Scientist: What are the target and the starting design, and how do they sit together?

The target, an SH3 domain-containing protein from Allomuricauda, or possibly one domain of it: MKYLVLLVSVVFLGCKVQKAKDLSDEYKIVNLVLKKVDSEQFMLYDEIYNYNLDFTIVGVYKGWYNKHLTGKIIPMASKDLEWILDYYDIEFISKKINSDTIKTKWDRKQIKNPNLIYASDRPDLVESTDLPRPPRVELSKPYLNEDRSKAMIIRIIGGNGFLILAKKVDGKWLLCGNIEYMVS

The starting minibinder, 63 residues long: MEKKLSRKEYVVFIWGMGMDMDDTDMDPEDYLEELKKMTNEELEKAYKEKYPKYLEYKKKQNQ

Colleague: The structures and binding outcomes here all come from computation, not from measurement. The binder has three helices and lays the first against a helical stretch of the target that includes F55, T56, V60 and W64, while also reaching the target's last residues, Y181 to S184. The binder's second helix meets target W64 and K67, and its third runs past target D54, F55 and S94.

Scientist: The first trial is M19→E. Is binding predicted to be better after it, or not?

Colleague: Not. It's predicted to be far worse. Binder M19, in the first helix, lies over target G59 and G63. Glycines leave a shallow patch on a helix that a flexible, nonpolar methionine can cover. With glutamate there is no reliable placement of the binder, perhaps because a charge is pressed against a surface with nothing to offset it.

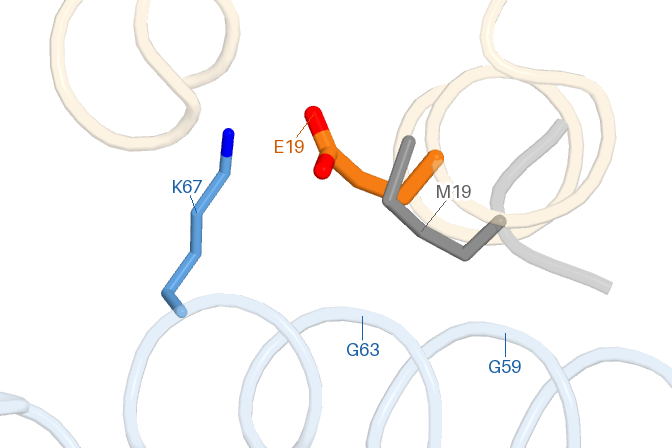
Binder M19→E near target G59, G63 and K67, with the old side chain gray, the new one orange and target residues blue. These views use one predicted model apiece and draw its polar contacts as dashes; some don't hold up in repeat predictions, and the text doesn't count them.

Scientist: Verdict on M17→Y?

Colleague: Strongly detrimental, in the prediction. Binder M17, also in the first helix, rests against target F55. Tyrosine might seem a natural partner for that ring, but the variant has no dependable bound arrangement. The stiffer, bulkier side chain may be hard to fit into the interface as it stands.

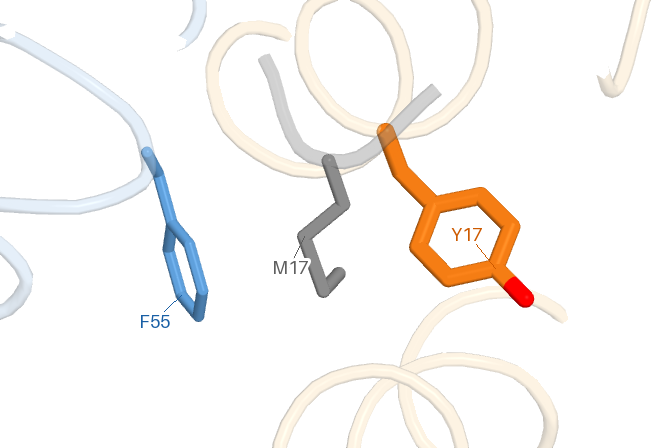
Binder M17→Y beside target F55, overlaid on the earlier design's pose.

Scientist: Does Y47→I raise, lower or preserve predicted binding?

Colleague: It lowers it sharply. Binder Y47, in the third helix, only grazes target N52 and F55, yet with isoleucine the binder's position becomes uncertain. Such light contacts don't explain the loss. The ring may help hold the binder's own helices together.

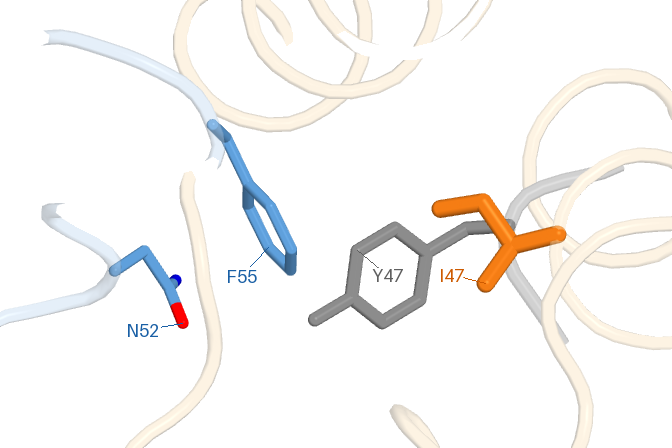
Binder Y47→I near target N52 and F55, overlaid on the earlier design's pose.

Scientist: Is the design expected to bind better after F13→N?

Colleague: No, much worse. From the first helix, binder F13 nestles among target Y51, N52, F55 and T56. Asparagine is smaller and polar, and no convincing complex forms with it. I infer that this site depends on a well-fitted nonpolar ring, which an amide cannot replace.

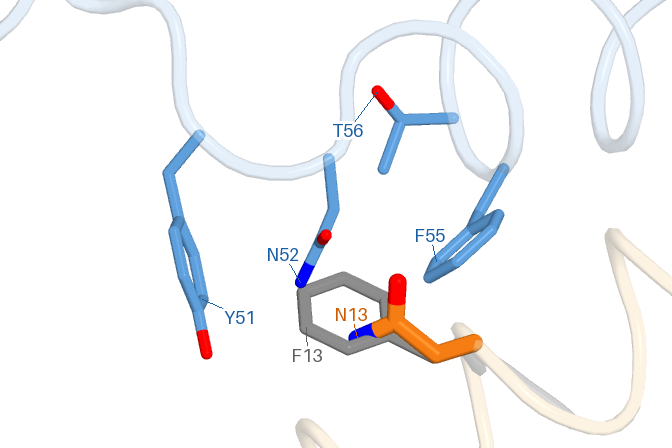
Binder F13→N among target Y51, N52, F55 and T56, overlaid on the earlier design's pose.

Scientist: What's the verdict on K58→E?

Colleague: Predicted to be very detrimental. Binder K58, in the third helix, hydrogen-bonds to target S94, and the glutamate variant cannot be placed with any assurance. Reversing the charge removes a hydrogen-bond donor and brings an acid near target D54, so repulsion is a plausible contributor.

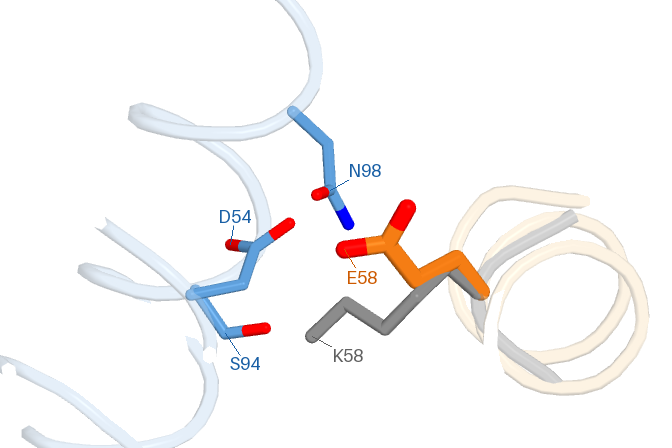
Binder K58→E near target D54, S94 and N98, overlaid on the earlier design's pose.

Scientist: Which way does Y57→F move binding, if at all?

Colleague: Predicted binding is preserved. Binder Y57, in the third helix, just brushes target K62, and phenylalanine makes no lasting contact with the target. The hydroxyl seems to contribute little. The starting design remains the best design so far.

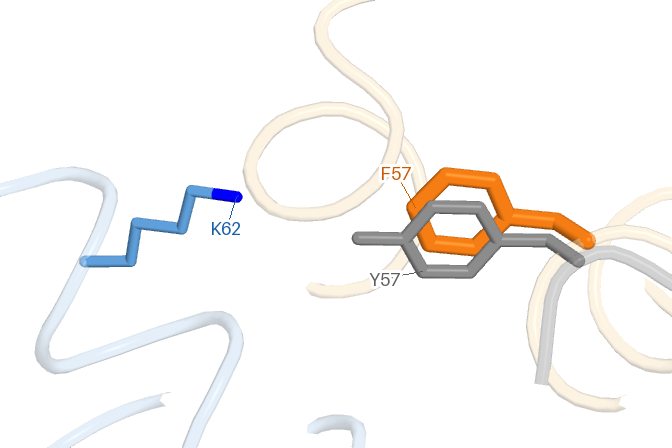
Binder Y57→F near target K62.

Scientist: Is binding better after W15→L, or not?

Colleague: Not better; about unchanged in the prediction. Binder W15, in the first helix, lies against target V60, G63 and W64, whereas leucine has no persistent target contact. Binder E29 picks up target P75, but binder M19 loses target G59, binder L32 loses target W64, and binder Q61 loses its hydrogen bond to target S94. That so much can go at no clear cost suggests tryptophan's bulk has drawbacks as well as benefits. The substitution isn't kept.

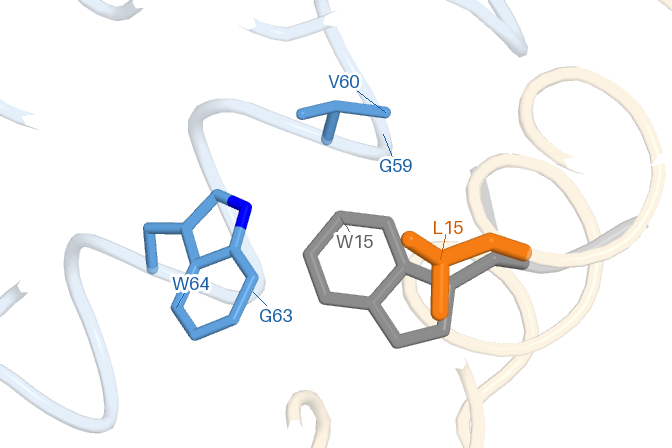
Binder W15→L beside target G59, V60, G63 and W64.

Scientist: And the verdict on K50→E?

Colleague: Neutral, as modelled. Binder position 50, in the third helix, has no consistent contact with the target as either lysine or glutamate. Elsewhere, binder K8 gains a hydrogen bond to target S184, to no evident benefit. This charge reversal is probably tolerated because it lies away from the interface. We still have the starting design.

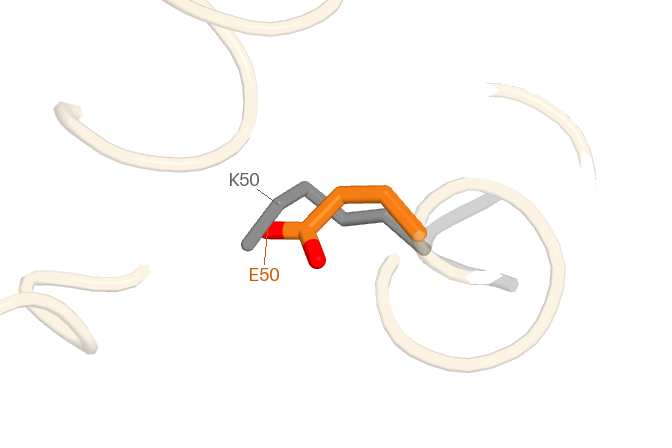
Binder K50→E, with no target residue close enough to be drawn.

Scientist: Does W15→F raise binding, lower it or leave it alone?

Colleague: It raises predicted binding greatly. Phenylalanine keeps tryptophan's contacts with target V60 and W64 and gives up the one with target G63. As with leucine, binder E29 gains target P75 and binder M19 loses target G59, so those shifts alone can't account for the gain. The difference may be that phenylalanine relieves crowding while still reaching the nonpolar patch, which leucine fails to hold. This becomes the best design so far, and F15 is carried forward.

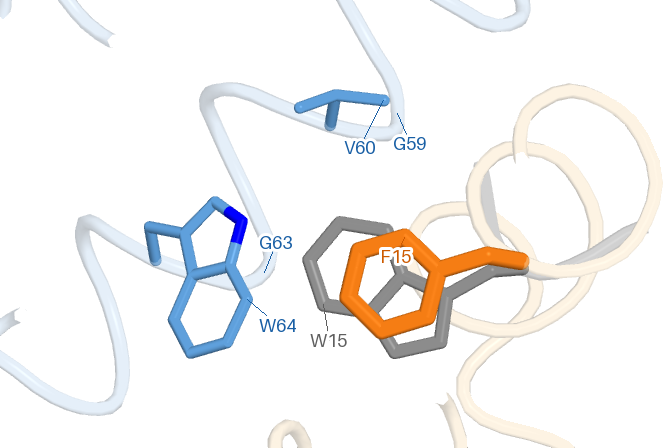
Binder W15→F beside target G59, V60, G63 and W64.

Scientist: On that design, is binding better after F13→W?

Colleague: No, it's predicted to be far worse. Binder F13 now sits against target N52, F55 and T56, and tryptophan leaves the binding arrangement unresolved. Together with the asparagine result, this suggests a site that is particular about shape as well as chemistry: the small polar group offers too little, and the double ring is probably too big.

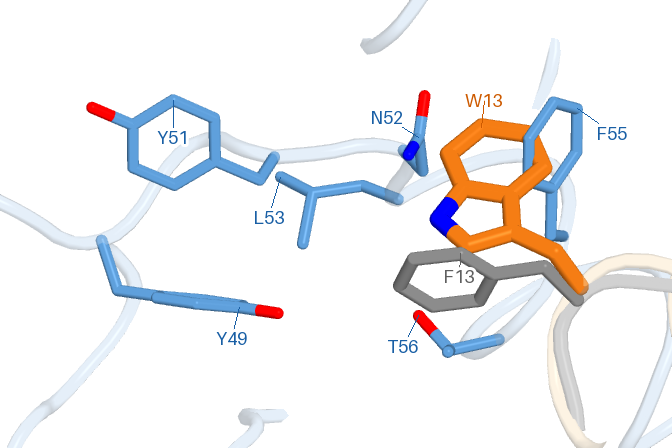
Binder F13→W near target Y51, N52, F55 and T56, overlaid on the earlier design's pose.

Scientist: Verdict on D27→G?

Colleague: Detrimental by a wide predicted margin. Binder D27, in the loop before the second helix, forms a salt bridge with target K67. Glycine holds no contact there, and binder E29 also loses target P75. Removing the charge pair probably matters, and glycine's flexibility may additionally loosen the start of that helix.

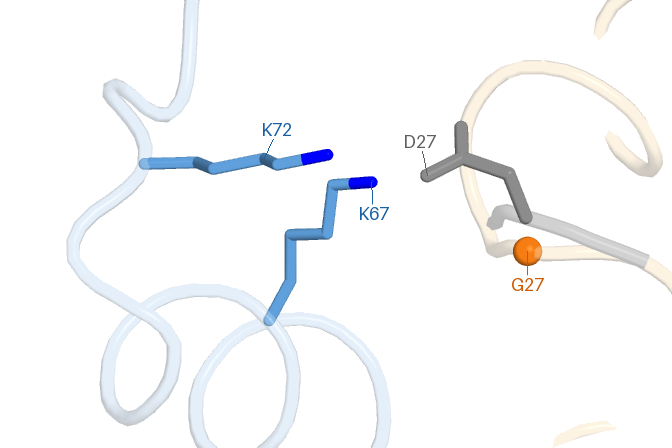
Binder D27→G near target K67 and K72.

Scientist: Does K8→A raise, lower or preserve binding?

Colleague: It raises it, in the prediction. In the best design so far, binder K8, in the first helix, touches target M182 and hydrogen-bonds to target S184 and the backbone of target G159. Alanine keeps only the M182 contact, so the contacts alone don't explain the gain. Possibly those hydrogen bonds don't repay the cost of immobilizing a lysine and stripping away its water, and alanine also favors a helix. A8 joins F15 in the new best design so far.

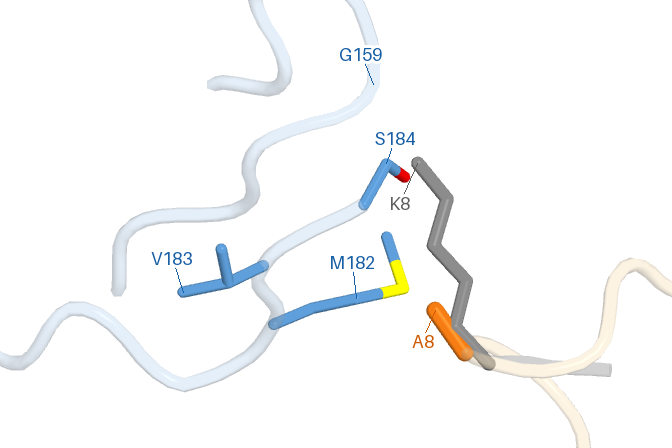
Binder K8→A near target G159, M182, V183 and S184.

Scientist: Is binding any better after V12→A?

Colleague: No better; the prediction is about the same. Binder V12, a helical turn along from A8, touches target Y181 and M182, and alanine still reaches both. Binder L32 also gains a contact with target M76. A small nonpolar side chain appears sufficient here, but with no clear gain, valine stays.

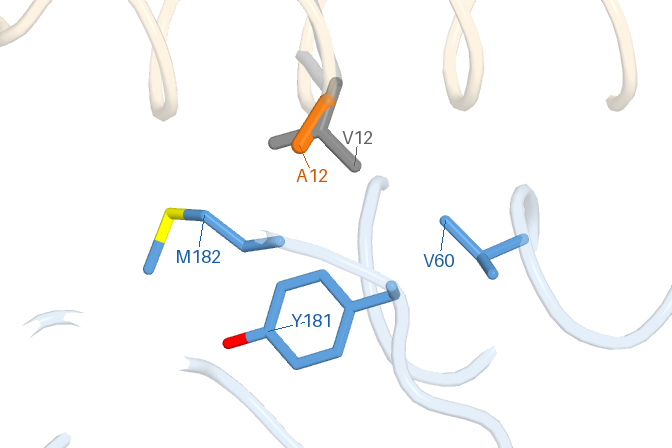
Binder V12→A near target V60, Y181 and M182.

Scientist: What's the verdict on M17→Y, now made alongside A8 and F15?

Colleague: Neutral in this prediction. Methionine's contact with target F55 gives way to a backbone hydrogen bond between binder Y17 and target T56. Binder F13 gains a backbone hydrogen bond to target T56 too, binder E9 meets target F55, and binder K3 forms a salt bridge with target D54. In exchange, binder Y51 leaves target F55, binder K58 loses its hydrogen bond to target S94, and binder D20 loses its backbone bond to target K62.

The same substitution is very damaging in the starting design. Tyrosine seems to need a rearranged interface, which this version can apparently adopt, though we can't say whether A8, F15 or both allow it. Methionine stays.

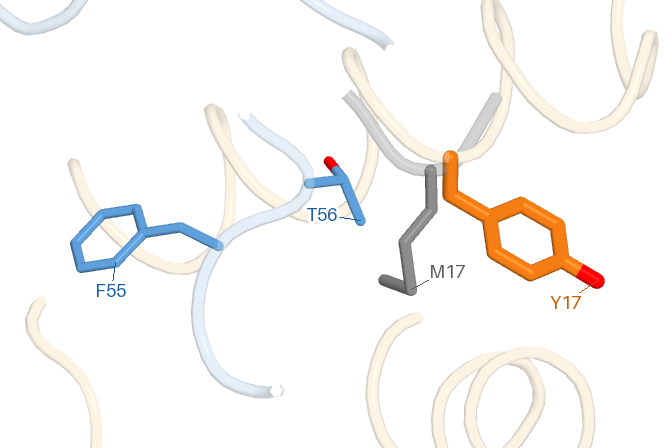
Binder M17→Y near target F55 and T56.

Scientist: Does K36→R shift binding either way?

Colleague: It's predicted to preserve it. At binder position 36, in the second helix, neither lysine nor arginine engages the target consistently. The charge is the same and there is no contact to lose, which fits the result. It isn't carried forward.

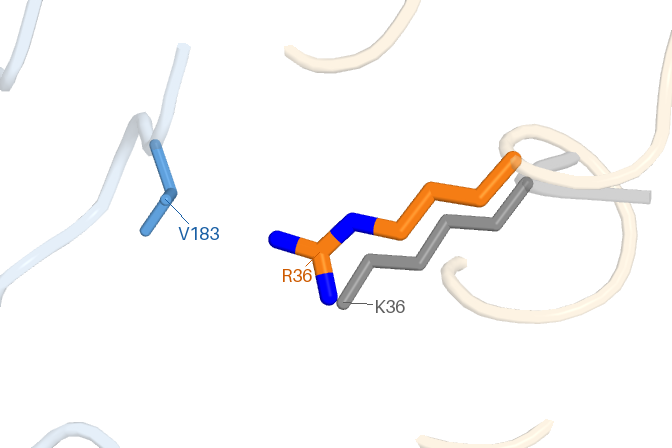
Binder K36→R near target V183.

Scientist: Is binding better after P28→K, or not?

Colleague: Not. The expected binding is much worse. Binder P28, at the start of the second helix, rests against target W64, and with lysine the complex has no trustworthy arrangement. Proline's compact ring suits both an aromatic partner and the first turn of a helix. Lysine may forfeit both advantages while bringing a positive charge close to target K67.

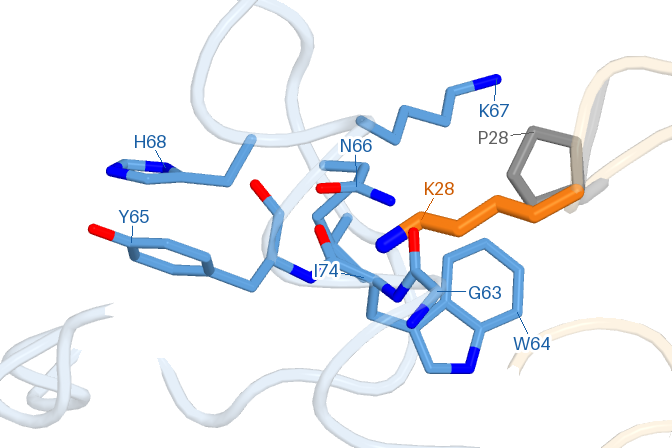
Binder P28→K near target G63, W64 and K67, overlaid on the earlier design's pose.

Scientist: Verdict on A8→V?

Colleague: Neutral, by the prediction. Binder V8 touches target M182 just as alanine does. Both small nonpolar residues serve, which suggests that the earlier gain owes more to removing lysine than to anything unique about alanine. Alanine is retained.

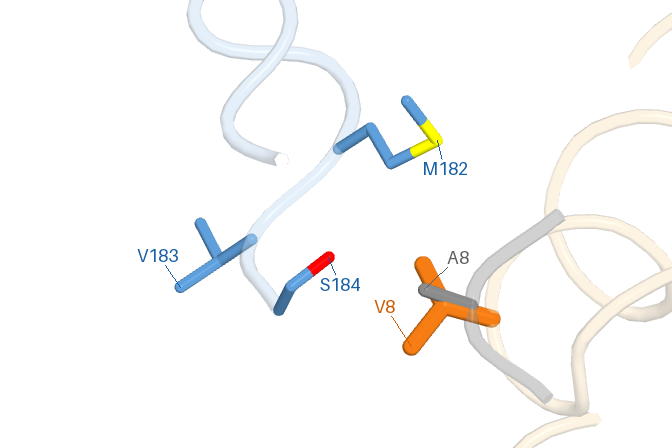
Binder A8→V near target M182, V183 and S184.

Scientist: Does G16→F raise, lower or preserve binding?

Colleague: It lowers predicted binding severely. Binder G16, in the first helix, makes only faint contact with target F55, G59 and V60, and the phenylalanine variant finds no reliable way to sit. The glycine probably lets the binder and target helices approach closely, so a ring would wedge them apart. Faint contact need not mean spare room.

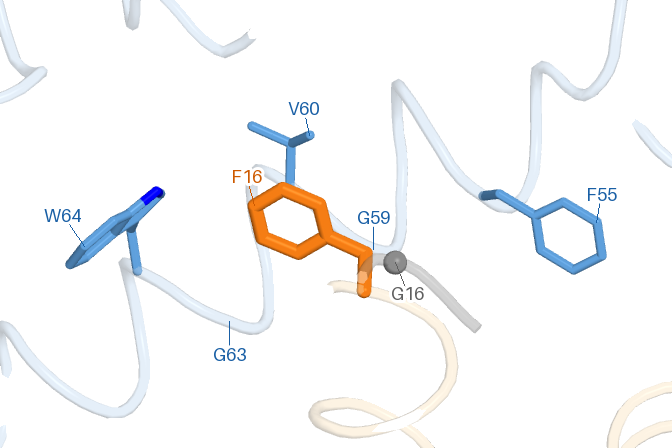
Binder G16→F near target F55, G59 and V60, overlaid on the earlier design's pose.

Scientist: Which design is best overall?

Colleague: The one with K8→A + W15→F. It is predicted to bind far better than the starting design, and its interface is modelled with confidence.

Its sequence: MEKKLSRAEYVVFIFGMGMDMDDTDMDPEDYLEELKKMTNEELEKAYKEKYPKYLEYKKKQNQ

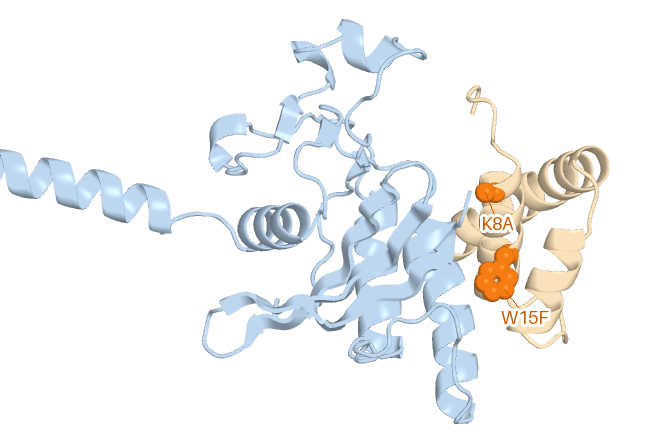
The whole final complex, with the target pale blue, the binder pale orange and the side chains that differ from the start as orange spheres.

Scientist: So what does this target want from a binder?

Colleague: The predictions favor a closely fitted, mostly nonpolar first helix. That means phenylalanine at binder 13 against target N52, F55 and T56, phenylalanine at binder 15 against target V60 and W64, glycine at binder 16, and methionine at binder 19 over target G59 and G63. Methionine is the safer choice at binder 17, since tolerance of tyrosine depends on the rest of the design. Small nonpolar residues suit binder 8 and 12, facing target M182.

Around that core, they favor binder P28 against target W64, an acid at binder 27 paired with target K67, and lysine at binder 58 beside target D54 and S94. Binder Y47 is worth keeping despite its light contact, while the substitutions tried at binder 36, 50 and 57 make little difference.

The things to avoid, on these predictions, are tryptophan at binder 13 or 15, bulk at 16, polar or charged replacements at 13, 19 and 28, lysine at 8, and loss or reversal of the charges at 27 and 58.